# Editing a minibinder against a Salinicoccus Ig-like protein

The target is a bacterial Ig-like domain-containing protein from Salinicoccus, and the sequence may cover just one domain of it.

Target: MMLISGCGGQKDTVILSEPVPYQSLPAHAEGIFMALEEDIFYGTPEKMHVTLLNDSREVYHYGAYYQLEYKKDGMWHIVPYRENIFAKYPDFKNTGKLLEPNEGIEQNYLPEDLDLKLAPGNYRLVKTFIHSSDDYTVSVAVPFTIR

The starting binder is a helical protein of 93 residues: MTKEEVLEEVKKRAKELLKKIEEYDKLGELNKEEGKELFKISKKFYLEVEELYKEFGDEKIEKVVQISELAYTSPPEGTQELKKELKDFLKEN

The two are predicted to dock like this:
């Protein structure tokens, strides 16, 4: 019996084997909103335009860092960054910025620049904010599709 | 401290934190108090290991420092990356 390689040279998305602990993350939590301008992409996104809104009275810290997750067998899994990404991009971290009460900002994420190879499938973008008390975080997520 | 003593101290702290992370993983989605505790222990680990790295410059712990910062600032996803890194670190050392 011959096994057919369905798409010669097709690359699967690299993921961590364990599913993430939080399988349901909302796009809104604790007054923090995140939205993607586009939720369908063709191939690894060149640019993902994101808006972040703090509709609370609290101050949060954040940075350039974001996480992508891939849905495999009904479960979300982390798409890991390559080992050297943080040395190559030292500003790709989750500190250094403030999101003030009633502030809205935009960020552009460039997965291709991080050498991510994303196969067609279902994904979510995850962003985490550190409360100014410096003792807890808030995470939000927005789904998107790569075709 | 010698570089060997630094490495052994980091390994000790890594084993302790990894055990705690695995205990929290058994709980699944954490409540607010559990999340605050994980944040506290993750931040403590980062600050202590970063101090050791700054003082002795041991390249063997550089990646542990980098990933541990992401862990406390970006749970729960950062915590899972740290879990993998700590396992690899302890296996290699």
């Amino acid at each position: 019996m011959m096994l057919i390689s369905g798409c010669g040279g097709q690359k699967d998305t690299v993921i961590l084997s364990e599913p993430v602990p939080y399988q349901s993350l909302p796009a809104h939590a604790e007054g923090i909103f995140m939205a993607l301008e586009e939720d369908i992409f063709y191939g690894t996104p060149e640019k993902m335009h994101v808006t972040l809104l703090n509709d609370s009275r609290e101050v949060y810290h954040y940075g350039a860092y974001y996480q992508l997750e891939y849905k495999k067998d009904g479960m979300w899994h982390i798409v890991p960054y390559r080992e050297n990404i943080f040395a190559k991009y030292p500003d790709f971290k989750n500190t250094g910025k403030l999101l003030e009460p009633n502030e809205g900002i935009e960020q552009n994420y460039l997965p291709e620049d991080l050498d991510l190879k994303l196969a067609p499938g279902n994904y979510r973008l995850v962003k985490t904010f550190i409360h100014s008390s410096d003792d807890y975080t808030v995470s939000v997520a927005v789904p998107f599709t790569i075709r | 401290m010698t570089k060997e003593e630094v490495l052994e101290e980091v390994k000790k702290r890594a084993k302790e934190l990894l055990k705690k992370i695995e205990e929290y993983d058994k709980l699944g989605e954490l409540n607010k108090e559990e999340g605050k505790e994980l944040f506290k222990i993750s931040k403590k680990f980062y600050l202590e290991v970063e101090e050791l790295y700054k003082e002795f410059g041991d390249e063997k712990i550089e990646k542990v420092v980098q990933i541990s910062e992401l862990a406390y600032t970006s749970p729960p996803e950062g915590t899972q990356e740290l879990k993998k890194e700590l396992k690899d670190f302890l296996k290699e050392n």

The site combines strands, loops and a little helix. Binder helix 2 meets target I130 and D134 to T137, and helix 3 meets target Y65, E83, F86 and N94. The following binder loop and helix 4 reach target L16 to Y22, I78 and S139.

All structures and outcomes here are computed, and none is measured by experiment. Each design edits the template, meaning the best binder so far, and edits always refer to binder residues.

## 1. L70I

With L70I, the binder is predicted to rank above the starting template. This helix 3 position lies against target Y65 and F86 both before and after. The branched isoleucine may fit these rings better, though the unchanged contacts do not explain the gain. L70I is carried forward.

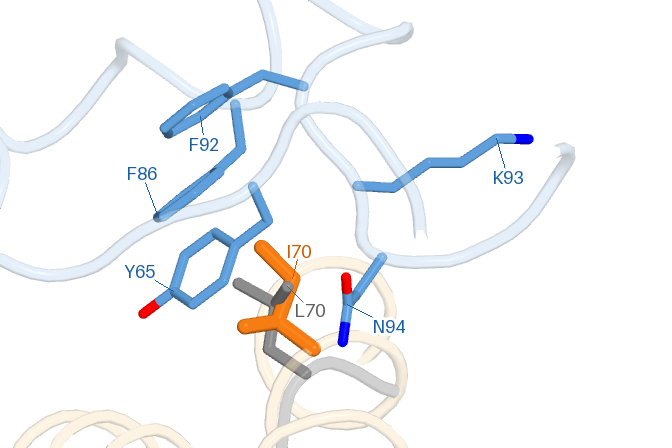
L70I beside target Y65 and F86, with the old side chain in gray, the new one in orange and target residues in blue. Throughout, dashed lines are the polar contacts of just the one model drawn; the text counts only contacts that most of the models share.

## 2. F39R + I67A

Introduced into the template, F39R + I67A produces a predicted loss in binding. On helix 2, F39 rests on target I130, D134, D135 and T137. Arginine forms a salt bridge with D134 but leaves I130 and D135. On helix 3, alanine loses the contact I67 makes with target F86. Either loss of nonpolar packing could be responsible.

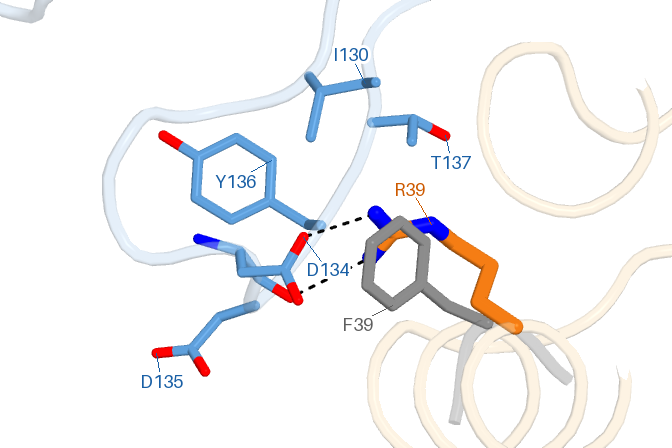
F39R near target I130, D134 and T137.

## 3. T73N

The T73N variant is set against the template, and its computed binding is far inferior. At this helix 3 position, asparagine keeps threonine's backbone hydrogen bond to target N94 and its contact with target I130. The contacts do not explain the drop, but the larger amide may fit poorly.

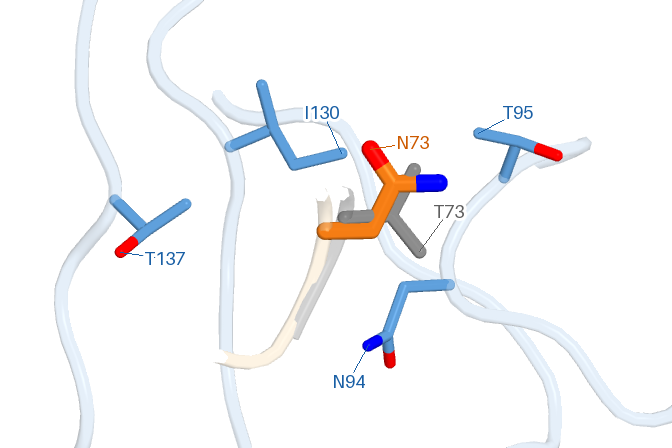
T73N near target N94 and I130.

## 4. D25W + P76V + E77K

With D25W + P76V + E77K, the binder likely ranks far below the template. In the template, helix 1's D25 sits near the like-charged target E18, loop residue P76 touches target P21 and Y22, and E77 touches target Q67, E69 and I78. The variant cannot be placed reliably on the target, so its contacts are unknown and no single edit can be blamed.

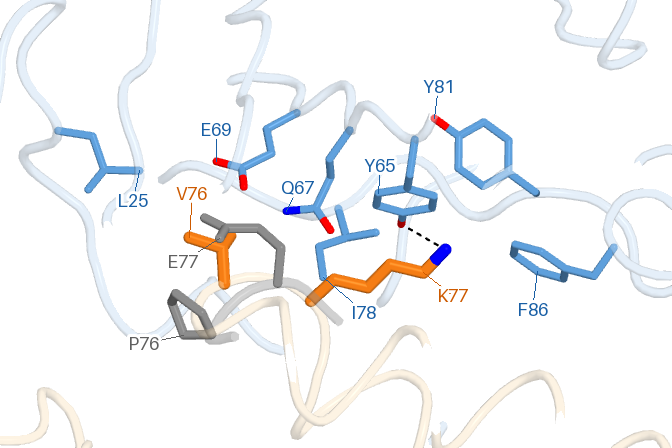
P76V and E77K, with target L25, Q67, E69 and I78.

## 5. Q80V

Q80V produces no net change in predicted binding. On helix 4, valine keeps glutamine's contact with target I78 and trades target P21 for E18. The amide appears dispensable, and the template stays.

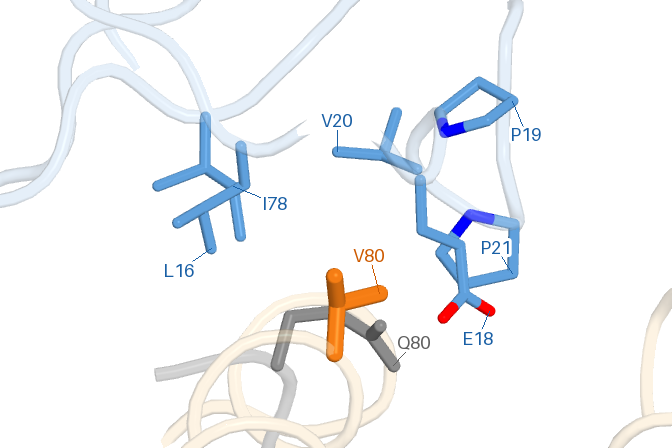
Q80V near target E18, P21 and I78.

## 6. F39W

Set against the template, F39W shows far inferior computed binding. Tryptophan touches only target D134, giving up I130, D135 and T137, while binder K36 loses target D135 and Y136. The double ring is probably too bulky to settle where phenylalanine does.

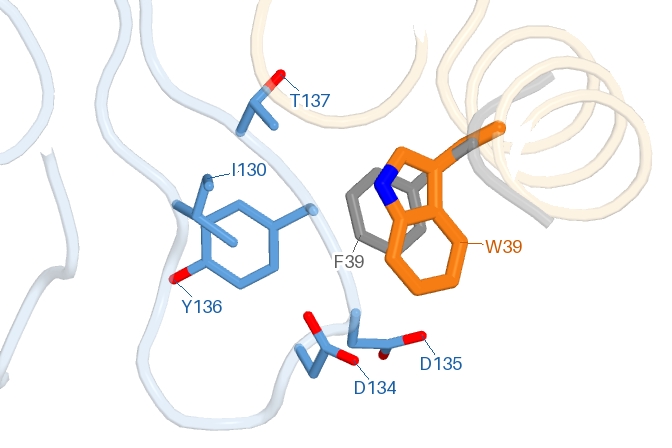
F39W near target I130, D134 and T137.

## 7. K43R + P76D

With K43R + P76D, the binder is expected to rank far below the template. Arginine preserves lysine's salt bridge from helix 2 to target D134. Aspartate keeps target Y22 and hydrogen-bonds to target S139, but loses P21. Swapping a rigid, nonpolar proline for a charge is the likelier cause, though neither edit is tested alone.

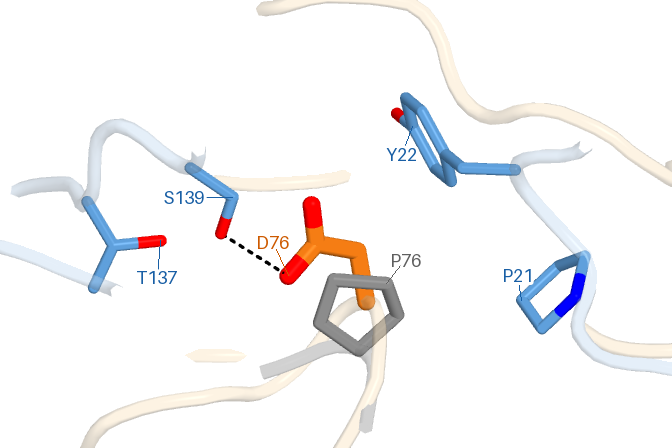
P76D near target P21, Y22 and S139.

## 8. K63Y + E81F

Introduced into the template, K63Y + E81F produces a predicted gain in binding. On helix 3, tyrosine gives up lysine's salt bridge with target E83 but lies against both E83 and F86. On helix 4, glutamate only grazes the target, whereas phenylalanine packs against target P80, Y81 and F86. Rings plausibly suit this largely nonpolar patch better than charges do. Both edits are carried forward, and their separate shares are unknown.

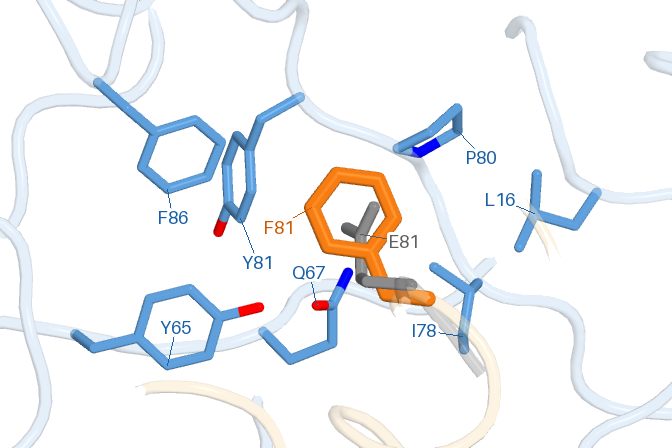
E81F near target P80, Y81 and F86.

## 9. Q66N + T73S + Q80P

The Q66N + T73S + Q80P variant has computed binding inferior to the template's. Shortening Q66 on helix 3 removes a faint contact with target F86. Serine 73 retains target N94 and I130, and proline 80 adds target E18 to P21 and I78. However, binder P75 loses target T137 and S139. A proline in helix 4 may disturb the preceding loop, but that edit is not isolated.

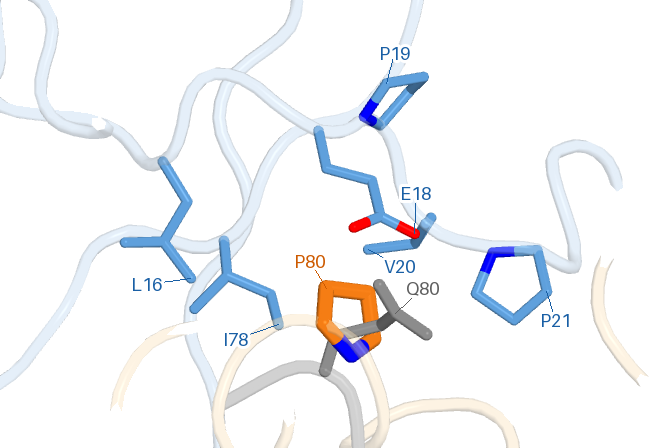
Q80P near target E18, P21 and I78.

## 10. E29F + Q80L + K84M

With E29F + Q80L + K84M, the binder likely ranks below the template. Loop position 29 still touches target Y22, but its neighbour L30 loses a backbone hydrogen bond to that residue. Leucine 80 trades target P21 for E18 and V20, and methionine 84 on helix 4 leaves target L16. The lost contacts may outweigh the added hydrophobic surface.

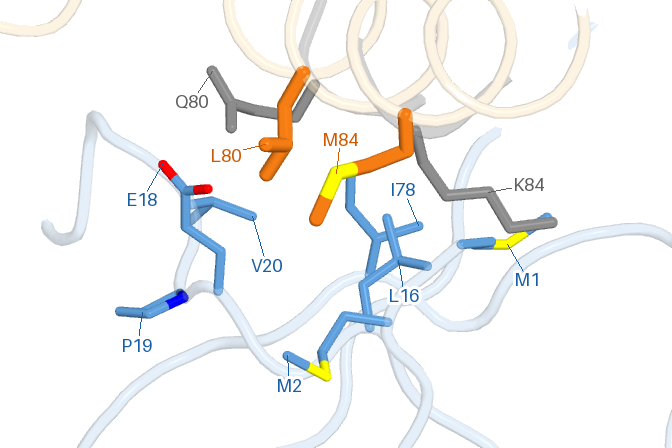
Q80L and K84M near target L16, E18, V20 and I78.

## 11. L30E + E77W + K84E

L30E + E77W + K84E produces a large predicted loss in binding. Glutamate 30 touches target Y22 without the old backbone hydrogen bond. Tryptophan 77 finds no stable partner, forfeiting glutamate's packing and its salt bridge with target R124. Glutamate 84 leaves target L16 and sits near E18, where repulsion is likely. Each could contribute.

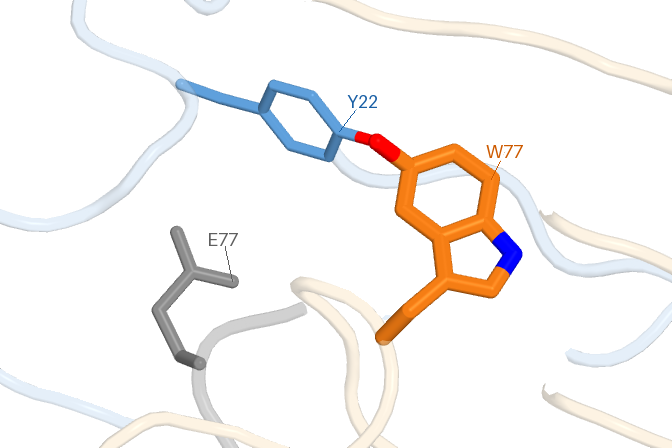
E77W with target Y22, the old binder laid onto the new pose.

## 12. F39Y + S74Q + K84V

The computed binding of F39Y + S74Q + K84V is indistinguishable from the template's. Tyrosine keeps phenylalanine's contacts and adds a hydrogen bond to target D134. On helix 3, glutamine 74 keeps target Y65 and reaches T128, but drops the hydrogen bond to N94. Valine 84 still touches target L16. Gains and losses may cancel, and the template stays.

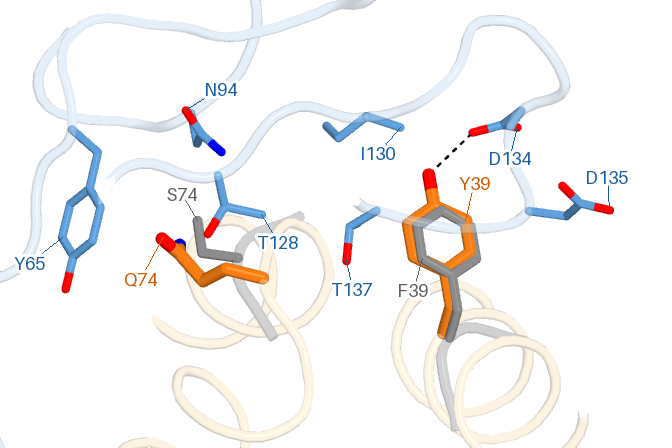
F39Y and S74Q near target Y65, N94, T128 and D134.

## 13. P75V + F81Y

With P75V + F81Y, the binder likely ranks alongside the template. Loop position 75 moves its backbone hydrogen bond from target S139 to T137. The binder's new tyrosine trades target F86 for I78 and hydrogen-bonds to the backbone of target Y81. These look like even exchanges, and neither edit is kept.

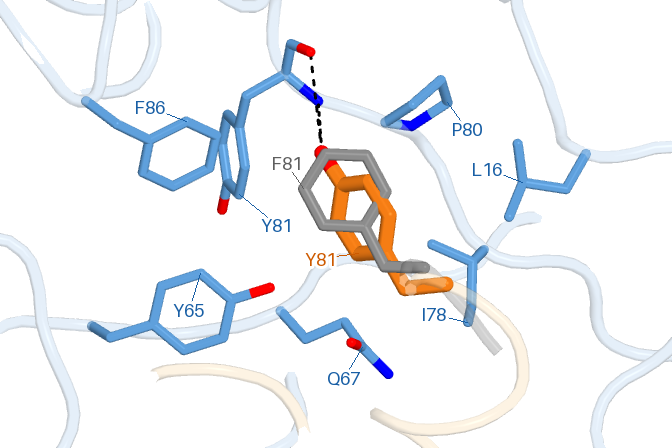
F81Y near target I78, P80, Y81 and F86.

## 14. F81Y

Introduced alone, F81Y produces no net change in predicted binding. The ring stays on target P80 and Y81, and the hydrogen bond to the latter's backbone may offset the loss of target F86. This also suggests that P75V is roughly neutral in design 13.

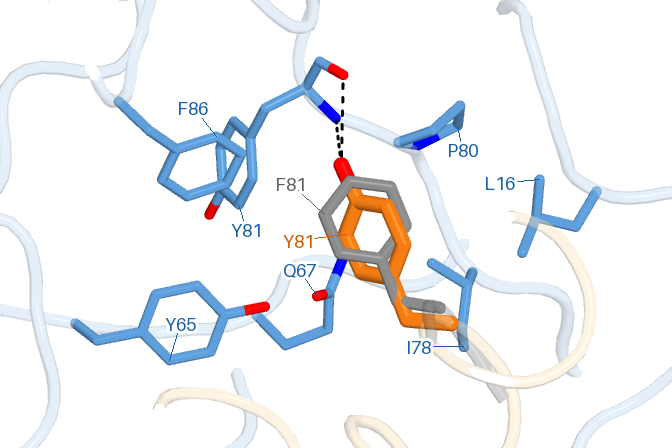
F81Y near target P80, Y81 and F86.

## 15. T73S

Set against the template, T73S is indistinguishable in computed binding. Serine preserves the backbone hydrogen bond to target N94 and the contact with I130. Given the result for asparagine, a small hydroxyl side chain seems to matter more than threonine's methyl group. The template keeps T73.

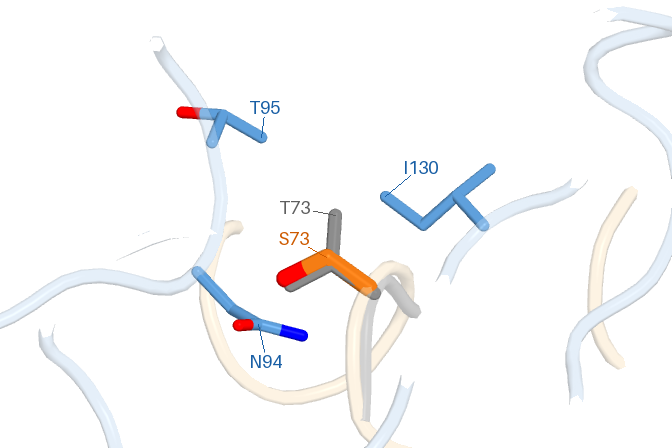
T73S near target N94 and I130.

## 16. K36Y + T73H

With K36Y + T73H, the binder is predicted to rank far below the template. On helix 2, tyrosine replaces lysine's salt bridge to target D135 with a hydrogen bond to the D134 backbone. Histidine leaves target I130 for F86, K93 and T95, while binder S74 and P75 lose hydrogen bonds to target N94 and S139. Crowding at position 73 would fit design 3, though K36Y may share the cost.

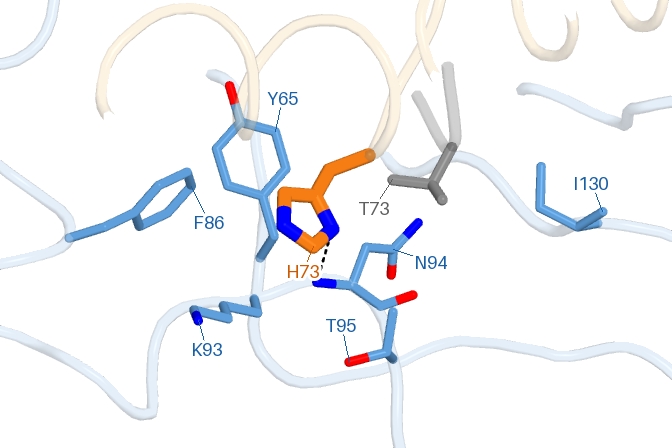
T73H near target F86, K93, N94 and I130.

## 17. K36R

K36R produces no net change in predicted binding. Arginine reproduces lysine's salt bridge with target D135 and its packing against Y136. Either long, positive side chain appears to serve, and the template keeps K36.

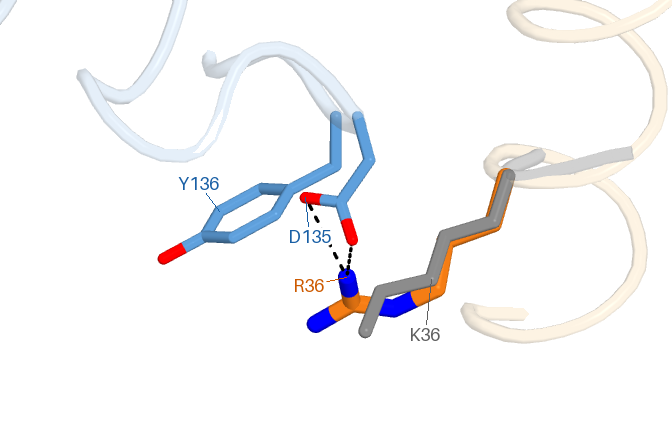
K36R near target D135 and Y136.

## 18. Q66N + P75V + E77V

The Q66N + P75V + E77V variant is set against the template, and its computed binding is superior. Asparagine 66 makes no lasting contact, and valine 75 again moves its backbone hydrogen bond to target T137. Position 77 leaves target Q67, E69, I78 and R124 to pack against Y22, L25 and S139.

A compact nonpolar side chain plausibly suits this new spot, and it removes the like charge beside target E69. E77V is not isolated, however, and the binder shifts more widely, with K36 losing target D135 and F39 trading target I130 for Y136. All three edits are carried forward.

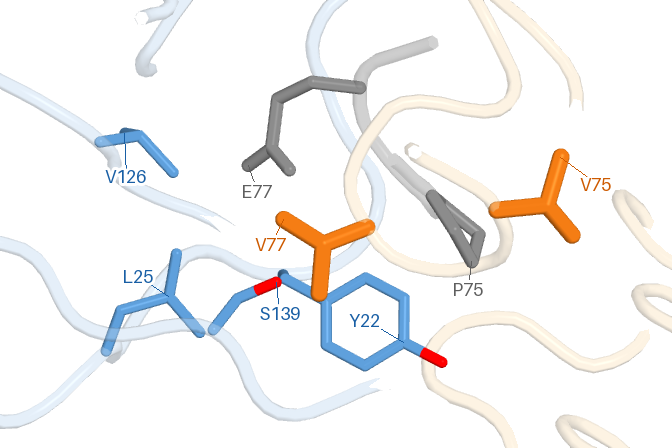
E77V and P75V with target Y22, L25, V126 and S139, the old binder laid onto the new pose.

## What this target wants from a binder

The best binder overall is design 18, carrying K63Y + Q66N + L70I + P75V + E77V + E81F. It is predicted to bind far better than the start, with a confidently modelled interface.

Final binder: MTKEEVLEEVKKRAKELLKKIEEYDKLGELNKEEGKELFKISKKFYLEVEELYKEFGDEKIEYVVNISEIAYTSVPVGTQFLKKELKDFLKEN

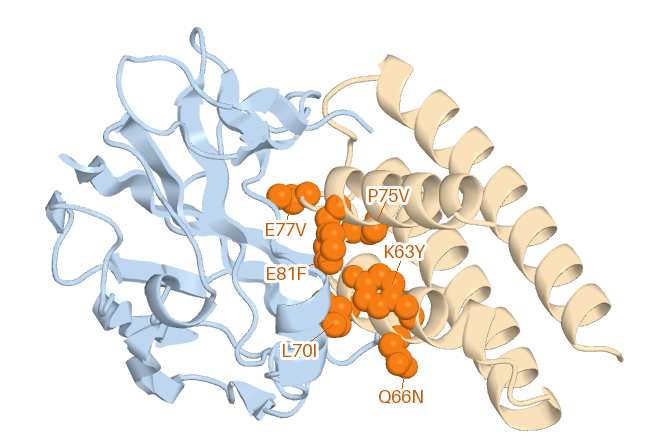
The whole final complex, with the target in pale blue, the binder in pale orange and side chains that differ from the start as orange spheres.

The predictions favor nonpolar and aromatic packing around target Y65 and F86, supplied by binder I67, I70 and F81, with Y63 against target E83. Tyrosine also serves at binder position 81. Near target Y22 and L25, they favor the compact binder loop V75, P76 and V77, although these residues are only tested in combinations.

Against target D134 to T137, the predictions favor a single aromatic ring at binder position 39. Binder position 73 does best with threonine or serine beside target N94 and I130. The final model also retains salt bridges from binder K43 to target D134 and from binder K83 to target E18.

The clearest edits to avoid are F39W and T73N, each predicted to be very costly alone. Combined edits also argue, less firmly, against histidine at binder position 73, replacing P76, lysine or tryptophan at 77, proline at 80 and a negative charge at 84.